Scientist: The target is a DUF3630 domain-containing protein from Pseudoalteromonas: MTIIEYHHTHQCIIITPVEPPHDEDFELWSRLFLHHNEITINEYSAGADRHQLRFTYQQQTFNLNFEHYSQSIWINGEGHDAEHLLAALTFYLS

The starting design is an 86-residue minibinder: SIKIKTIIIELNVEPLKNGLYKVYIAIKAKGVKEEKLERIVNEEELKKLVKFLQNEFEKLGFTVTVEYGPGPKAGLLITIKAVKIQ

Folding the sequences together gives this model.
Amino acid sequence: MTIIEYHHTHQCIIITPVEPPHDEDFELWSRLFLHHNEITINEYSAGADRHQLRFTYQQQTFNLNFEHYSQSIWINGEGHDAEHLLAALTFYLS
Amino acid sequence: SIKIKTIIIELNVEPLKNGLYKVYIAIKAKGVKEEKLERIVNEEELKKLVKFLQNEFEKLGFTVTVEYGPGPKAGLLITIKAVKIQ
């Protein structure tokens, strides 16, 4: 069971799958995870240590991030208005 | 209220040379814009891709069926249907 937790202090959503996806599977995993009618996937980028999928929810921009070495997965909002929606987005994804 | 969520992944597998395959991946759900990806894989990587998709849906509480049929250019269509009742 994937755990999805809103962290008010850090203004992020922490995503803990039972098994984190391997680096080569993250793009497919993230597109699957975000495949919802109120979410528009904008762009995907991959660097040496981090993958990021940028998406829109309720007219605000968010990033779904994967850090390879820690195998951490989290969502941050781009700006104050997006951050106010993190709690709502957490429930929407749960 | 009762919600049924269905996600369909279609893998259109086109054989290439030297034991490689071009895989066209389509992610489909009602009311959601279709997502499309492509990969070039060998046979072992194709098997792992199917297993990965099946496992990920099962982790999310979906019941998963996998069907195989003829695909384009003497290839293969693999349909992964995931259904969840909420």
């Amino acid at each position: 069971m994937t755990i999805i937790e809103y962290h008010h202090t850090h203004q992020c959503i922490i995503i803990t799958p039972v098994e984190p996806p391997h680096d080569e599977d993250f793009e497919l995993w993230s597109r699957l995870f975000l495949h919802h009618n109120e979410i528009t996937i904008n762009e995907y980028s991959a660097g040496a240590d981090r993958h990021q999928l940028r998406f829109t929810y309720q007219q605000q921009t968010f990033n779904l991030n994967f850090e390879h070495y820690s195998q951490s997965i989290w969502i941050n909002g781009e700006g104050h208005d997006a951050e106010h929606l993190l709690a709502a987005l957490t429930f929407y994804l749960s | 209220s009762i919600k049924i969520k269905t996600i369909i992944i279609e893998l259109n597998v086109e054989p290439l040379k030297n034991g490689l395959y071009k895989v066209y991946i389509a992610i489909k759900a009602k009311g959601v814009k279709e997502e499309k990806l492509e990969r070039i894989v060998n046979e072992e990587e194709l098997k792992k891709l199917v297993k990965f998709l099946q496992n990920e849906f099962e982790k999310l509480g979906f019941t998963v069926t996998v069907e195989y049929g003829p695909g384009p250019k003497a290839g293969l269509l693999i349909t992964i249907k995931a259904v969840k009742i909420q």

Where do they meet?

Colleague: Mainly along the target helix from Glu24 to Phe33 and the following loop, which carries His35 and His36. The binder's strands and helix cover target Leu28, Trp29 and Leu32, while binder Glu35 and Arg39 form salt bridges with target Arg31 and Asp25, respectively. All structures and outcomes here are computed, with no measurements behind them.

Scientist: Take the best design so far as the baseline. Binder Lys28, on strand 2, grazes target His35. Does Lys28→Tyr favour or disfavour binding?

Colleague: It is predicted to disfavour binding strongly, so lysine stays. The mutant cannot be placed reliably on the target, and lysine's faint contact doesn't explain so large an effect.

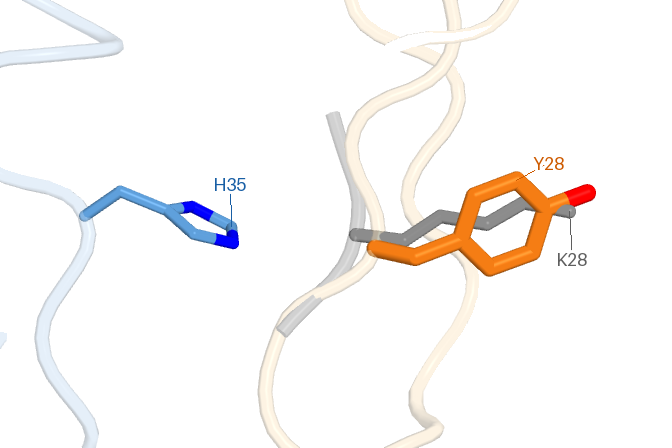
Lys28→Tyr is laid onto the baseline pose, with the old side chain gray, the new one orange and target His35 blue. Here and below, any dashes link polar atoms that lie close in one sampled model; the description keeps to bonds found in a majority of the models.

Scientist: Binder Lys5, on strand 1, just reaches target His36. With Lys5→Arg, would the complex be more or less stable?

Colleague: More stable in the prediction, and this becomes the baseline. Arginine hydrogen-bonds to the target's His35 backbone and to His36, and also rests against His36. Its broad guanidinium group probably bridges this loop better than lysine's single amine.

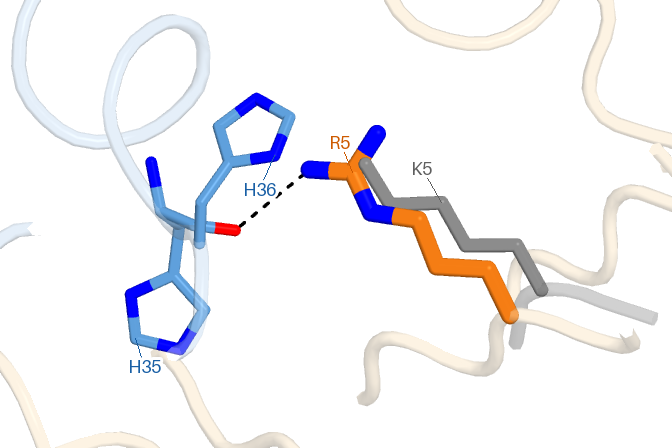
Lys5→Arg is shown beside target His35 and His36.

Scientist: With that arginine holding both target histidines, would Arg5→Gln be an affinity-maturing change?

Colleague: No, it erodes predicted affinity, so arginine is kept. Glutamine makes no lasting contact with the target. It can form hydrogen bonds, but is probably too short to make them here.

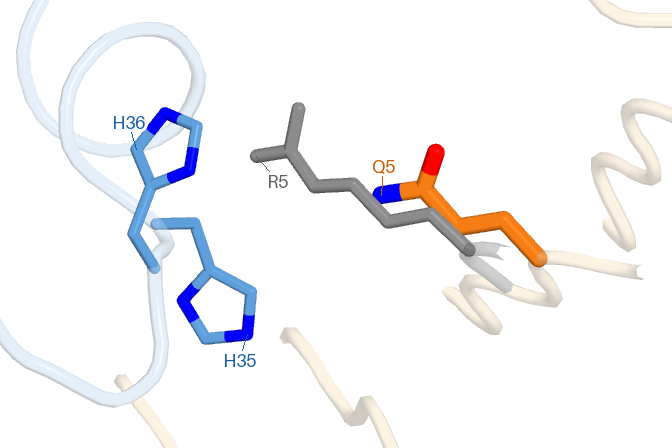
Arg5→Gln is shown with target His35 and His36.

Scientist: Binder Ile7, on strand 1, brushes target His35, and Lys59, on the binder helix, lightly touches target Met1, Thr2 and Glu19. Do Ile7→Gln and Lys59→Asn together favour binding?

Colleague: They are expected to disfavour it heavily, and neither is kept. No dependable binding arrangement emerges. A polar group at position 7 might disturb the binder's own packing, but the two effects can't be separated.

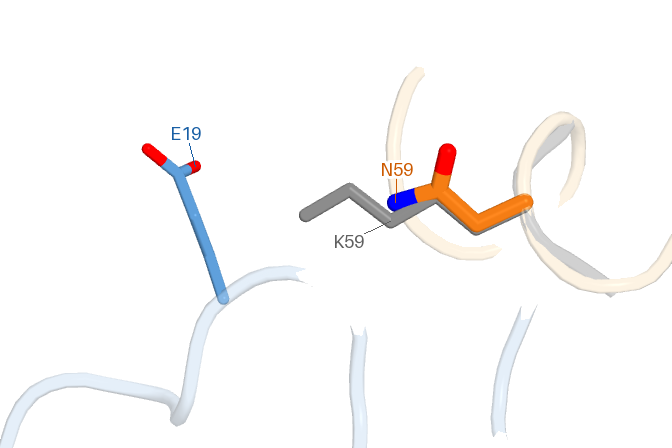
Lys59→Asn is laid onto the baseline pose near target Glu19.

Scientist: Phe52, on the binder helix, lies against target Asp25 and Leu28. How stable would the complex be with Phe52→Tyr?

Colleague: Far less stable, as modelled, so phenylalanine stays. Tyrosine keeps both contacts, but binder Glu56 loses its hydrogen bond and packing with target Trp29, and binder Ile9 leaves target Leu32. Making room for the hydroxyl may shift the helix.

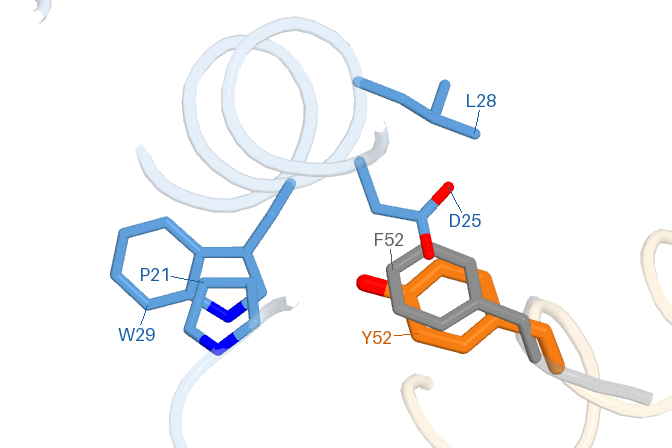
Phe52→Tyr is shown among target Pro21, Asp25, Leu28 and Trp29.

Scientist: Binder Lys59 still only skims target Met1, Thr2 and Glu19. Would Lys59→Gly mature affinity?

Colleague: Yes, predicted affinity rises sharply, making this the baseline. Gly59 forms a backbone-to-backbone hydrogen bond with target Thr2, and binder Phe52 trades target Leu28 for Trp29. Removing lysine may let the main chains approach, although binder Glu56 also ends up near the like charge of target Glu19.

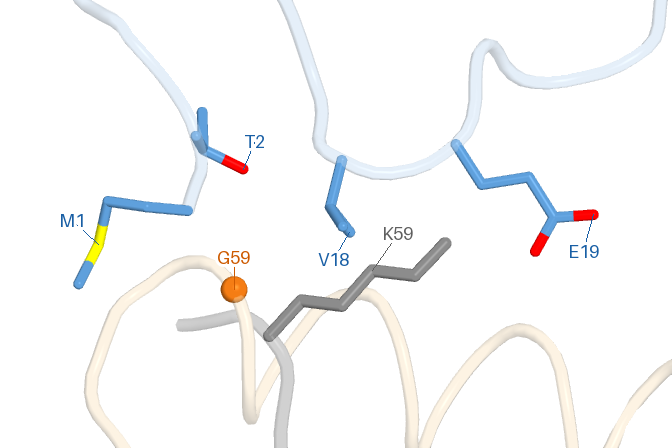
Lys59→Gly is shown with target Met1, Thr2, Val18 and Glu19.

Scientist: Binder Glu35, on strand 3, lies along target Arg31 and forms a salt bridge with it. Does Glu35→Met favour or disfavour binding?

Colleague: It greatly disfavours predicted binding, so glutamate remains. Methionine still touches Arg31 but cannot pair with its charge, which is the likely cost. Binder Ile27 also loses contact with that arginine.

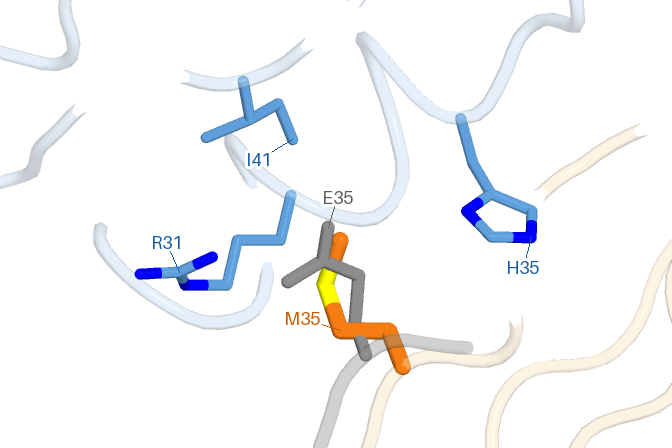
Glu35→Met is shown beside target Arg31, His35 and Ile41.

Scientist: Binder Lys28 grazes target His35, and binder Gly59 bonds to the backbone of target Thr2. Would Lys28→Leu with Gly59→Val make the complex more or less stable?

Colleague: Much less stable by prediction, and both are dropped. The mutant has no convincing placement on the target. Losing Lys28 may matter, as the earlier tyrosine suggests, and branched valine may suit the helix poorly, but neither effect is isolated.

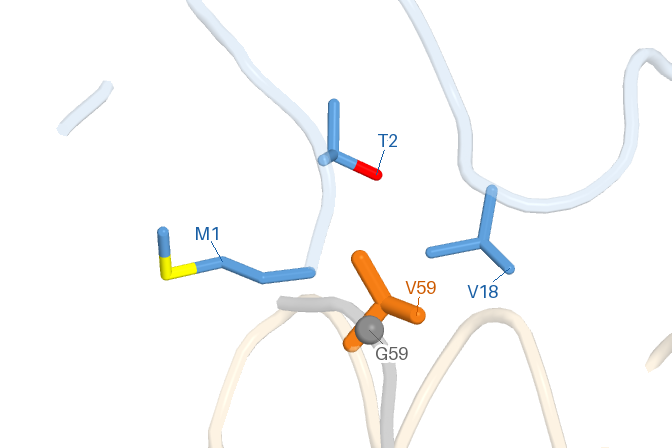
Gly59→Val is shown near target Met1, Thr2 and Val18.

Scientist: Phe57, on the binder helix, contacts target Leu32, while binder Lys84, on strand 5, brushes target Ser94. Are Phe57→Ile and Lys84→Ser affinity-maturing together?

Colleague: No, computed affinity stays flat and the baseline stands. Isoleucine still meets Leu32, while serine has no persistent partner. Apparently another hydrophobic residue can serve at 57, and the lysine contact adds little.

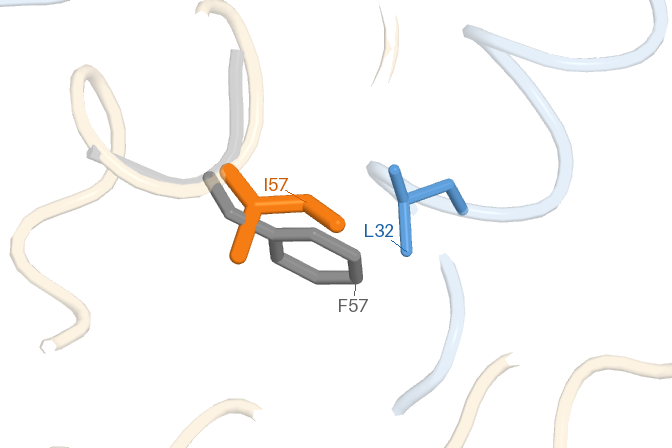
Phe57→Ile is shown against target Leu32.

Scientist: On the binder helix, Leu53 touches target Leu28. Binder Glu56 packs against and hydrogen-bonds to target Trp29, close to target Glu19. Do Leu53→Ile and Glu56→Val favour binding?

Colleague: They favour it in the prediction, and both enter the baseline. Ile53 keeps target Leu28, Val56 keeps its packing with target Trp29, and both reach target Leu32. Binder Phe52 also regains target Leu28. Fuller hydrophobic cover and relief of charge repulsion plausibly outweigh the lost hydrogen bond, though the credit belongs to the pair.

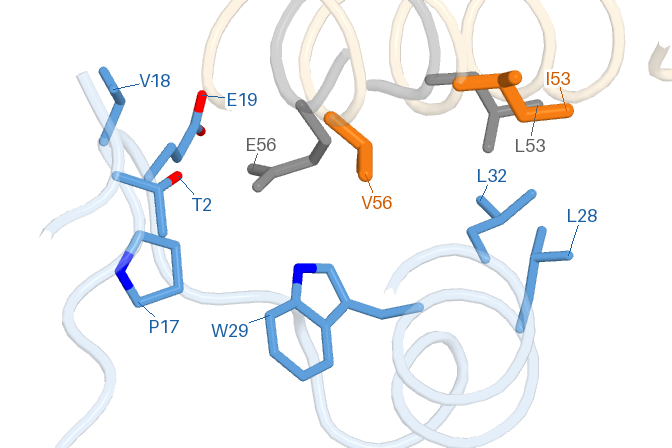
Leu53→Ile and Glu56→Val are shown with target residues including Glu19, Leu28, Trp29 and Leu32.

Scientist: Binder Ile25, on strand 2, rests on target Leu28, and binder Phe52 now contacts target Pro21, Asp25, Leu28 and Trp29. What would Ile25→Glu with Phe52→Tyr do to the complex's stability?

Colleague: It is modelled as less stable, so neither carries forward. Glutamate hardly reaches Leu28, tyrosine loses Pro21 and Trp29, and binder Arg39 loses its hydrogen bond to the target's Glu24 backbone. Both mutations could contribute, since a charge suits leucine poorly and tyrosine alone is unfavourable in an earlier baseline.

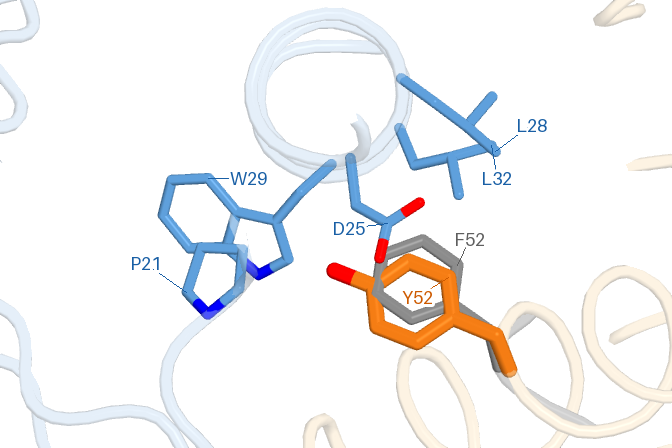
Phe52→Tyr is shown among target Pro21, Asp25, Leu28, Trp29 and Leu32.

Scientist: Binder Leu16, on strand 1, has no regular contact with the target. Would Leu16→Met mature affinity?

Colleague: No, expected affinity is about the same, and leucine stays. Methionine finds no partner either, presumably because the position lies outside the interface.

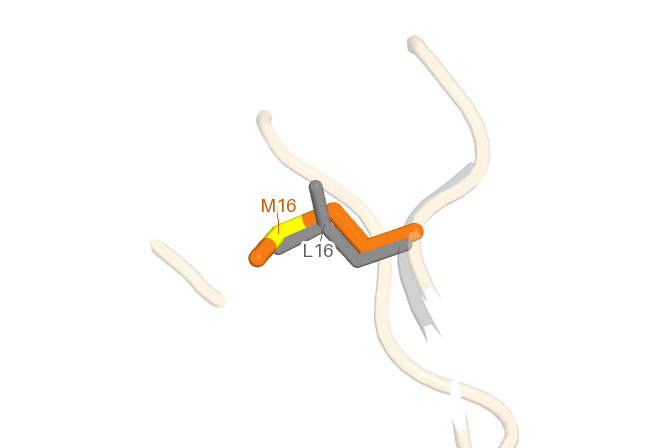
Leu16→Met is shown with no target residue close enough to draw.

Scientist: Binder Ile27, on strand 2, sits against target Arg31, Leu32 and His35. Gly61, in a binder loop, skims target Met1. Do Ile27→Met and Gly61→Leu favour or disfavour binding?

Colleague: Neither, by prediction, so the baseline holds. Met27 keeps Arg31 and Leu32 and hydrogen-bonds through its backbone to His35, while Leu61 settles against Met1. Binder Ala29, however, loses its own backbone bond to target His35, so gains and losses may cancel.

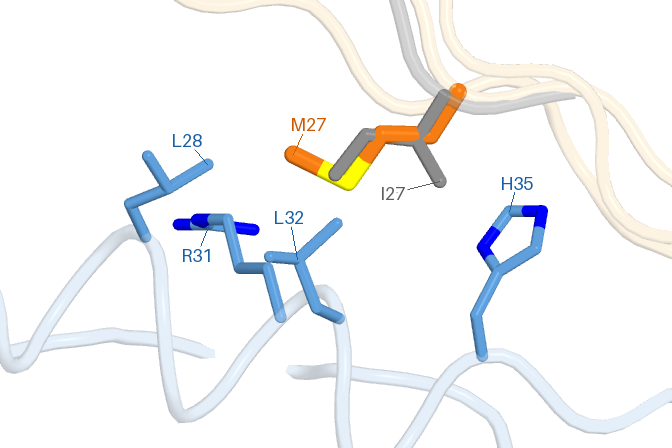
Ile27→Met is shown with target Leu28, Arg31, Leu32 and His35.

Scientist: Binder Arg5 bonds to target His35 and His36, and binder Ile53 covers target Leu28 and Leu32. With Arg5→Ser and Ile53→Phe, is the complex more or less stable?

Colleague: Less stable, as computed, and neither is kept. Phenylalanine still contacts both leucines, but serine loses hold of the histidine loop. Binder Ile25, Ile27 and Ala29 also lose contacts. Losing arginine's reach would fit the glutamine result, though the bulkier ring could contribute.

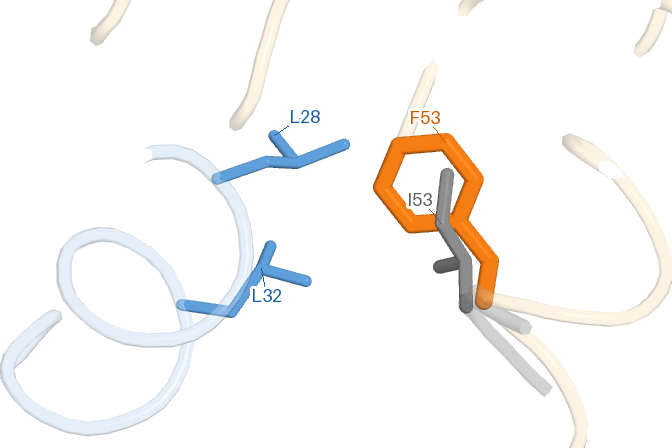
Ile53→Phe is shown against target Leu28 and Leu32.

Scientist: Binder Phe57 leans on target Leu32. Would Phe57→Met count as affinity-maturing?

Colleague: No, predicted affinity stays level, and phenylalanine remains. Methionine keeps that contact, probably because its flexible hydrophobic chain can stand in for the ring. Binder Ile7 and Ile9 pick up target His35 and Leu32, respectively, with no evident benefit.

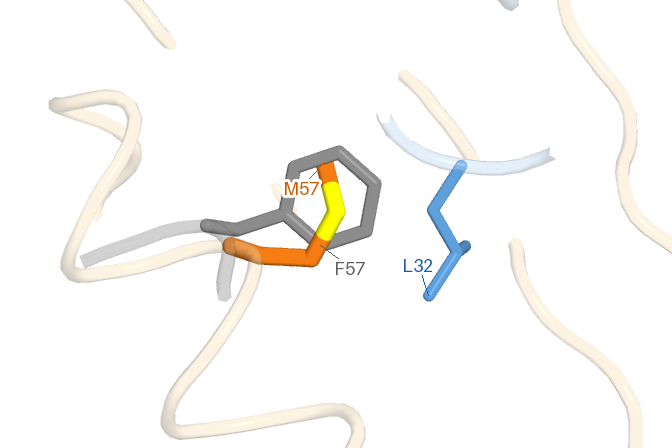
Phe57→Met is shown beside target Leu32.

Scientist: Binder Gly59 has its backbone bond to target Thr2. Does Gly59→Gln favour or disfavour binding?

Colleague: It is predicted to do neither, so glycine stays. Glutamine preserves that bond, touches target Val18 and hydrogen-bonds to its backbone. There is evidently room for a side chain, so the advantage over lysine probably lies in the Thr2 bond more than in glycine's smallness.

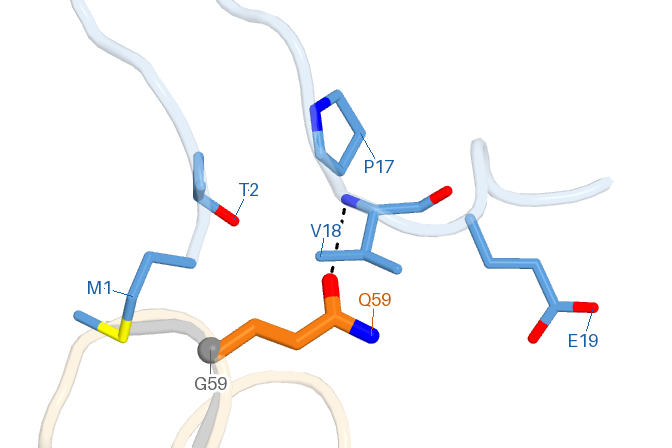
Gly59→Gln is shown with target Met1, Thr2, Pro17, Val18 and Glu19.

Scientist: Beside that Thr2-bonded glycine, binder Leu60 contacts target Thr2 and Phe33. Would Gly59→His with Leu60→His change the complex's stability?

Colleague: It is about equally stable in the prediction, and the baseline is unchanged. His59 retains the backbone bond and meets target Val18. His60 keeps Phe33 and exchanges the Thr2 packing for a hydrogen bond to the target's Leu93 backbone. This edge seems to tolerate polar rings.

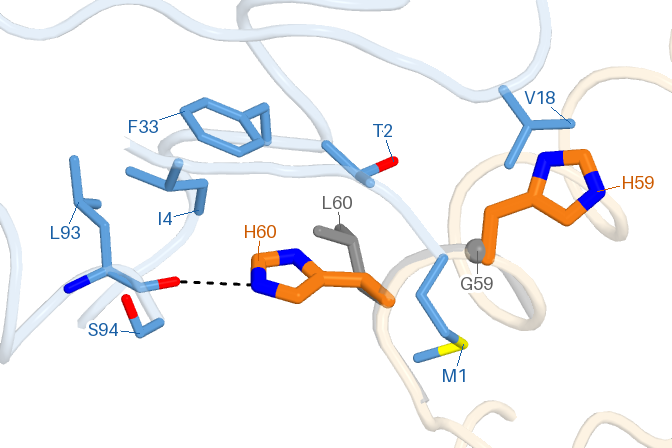
Gly59→His and Leu60→His are shown with target residues including Thr2, Val18, Phe33 and Leu93.

Scientist: Returning to binder Phe57 and its contact with target Leu32, would Phe57→Leu mature affinity?

Colleague: No, modelled affinity is essentially flat, so it isn't adopted. Leucine only grazes Leu32, while binder Ile9 gains contact there and may compensate.

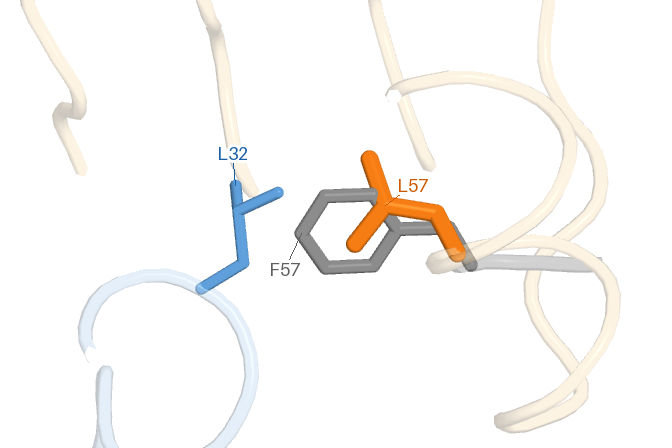
Phe57→Leu is shown near target Leu32.

Scientist: Which design comes out best overall?

Colleague: The one carrying Lys5→Arg, Leu53→Ile, Glu56→Val and Lys59→Gly. It ranks far above the start, with a confidently predicted interface.

Its sequence is: SIKIRTIIIELNVEPLKNGLYKVYIAIKAKGVKEEKLERIVNEEELKKLVKFIQNVFEGLGFTVTVEYGPGPKAGLLITIKAVKIQ

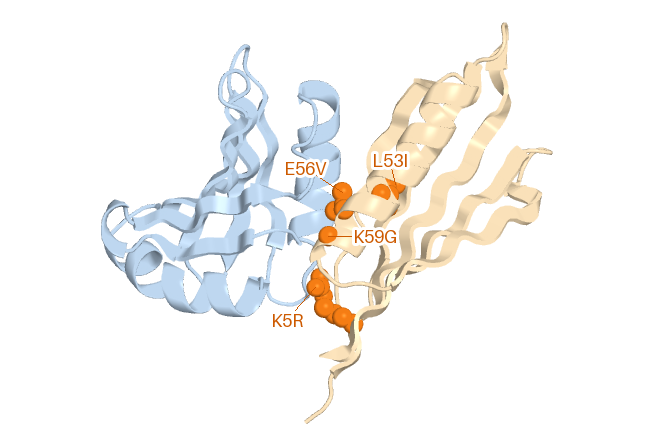
The whole final complex is shown with the target pale blue, the binder pale orange and the side chains that differ from the start as orange spheres.

Scientist: What does this target want from a binder?

Colleague: The predictions favour hydrophobic cover over target Leu28, Trp29 and Leu32, supplied by binder Ile25, Ile27, Leu37, Phe52, Ile53 and Val56. Position 52 prefers phenylalanine to tyrosine, whereas 57 accepts several hydrophobic side chains.

Around that patch, they favour specific polar partners: binder Arg5 for the target's histidine loop and binder Glu35 for target Arg31. Binder Arg39 pairs with target Asp25, though no mutant tests it. Binder position 59 does best when its backbone bonds to target Thr2, which glycine, glutamine and histidine all allow.

On the binder, the predictions argue against shortening Arg5, removing the charge of Glu35, keeping lysine at 59 or putting tyrosine at 28. Polar residues at 7 and 25, an acid at 56, leucine at 28 and valine at 59 also look risky, although that evidence comes only from paired mutations.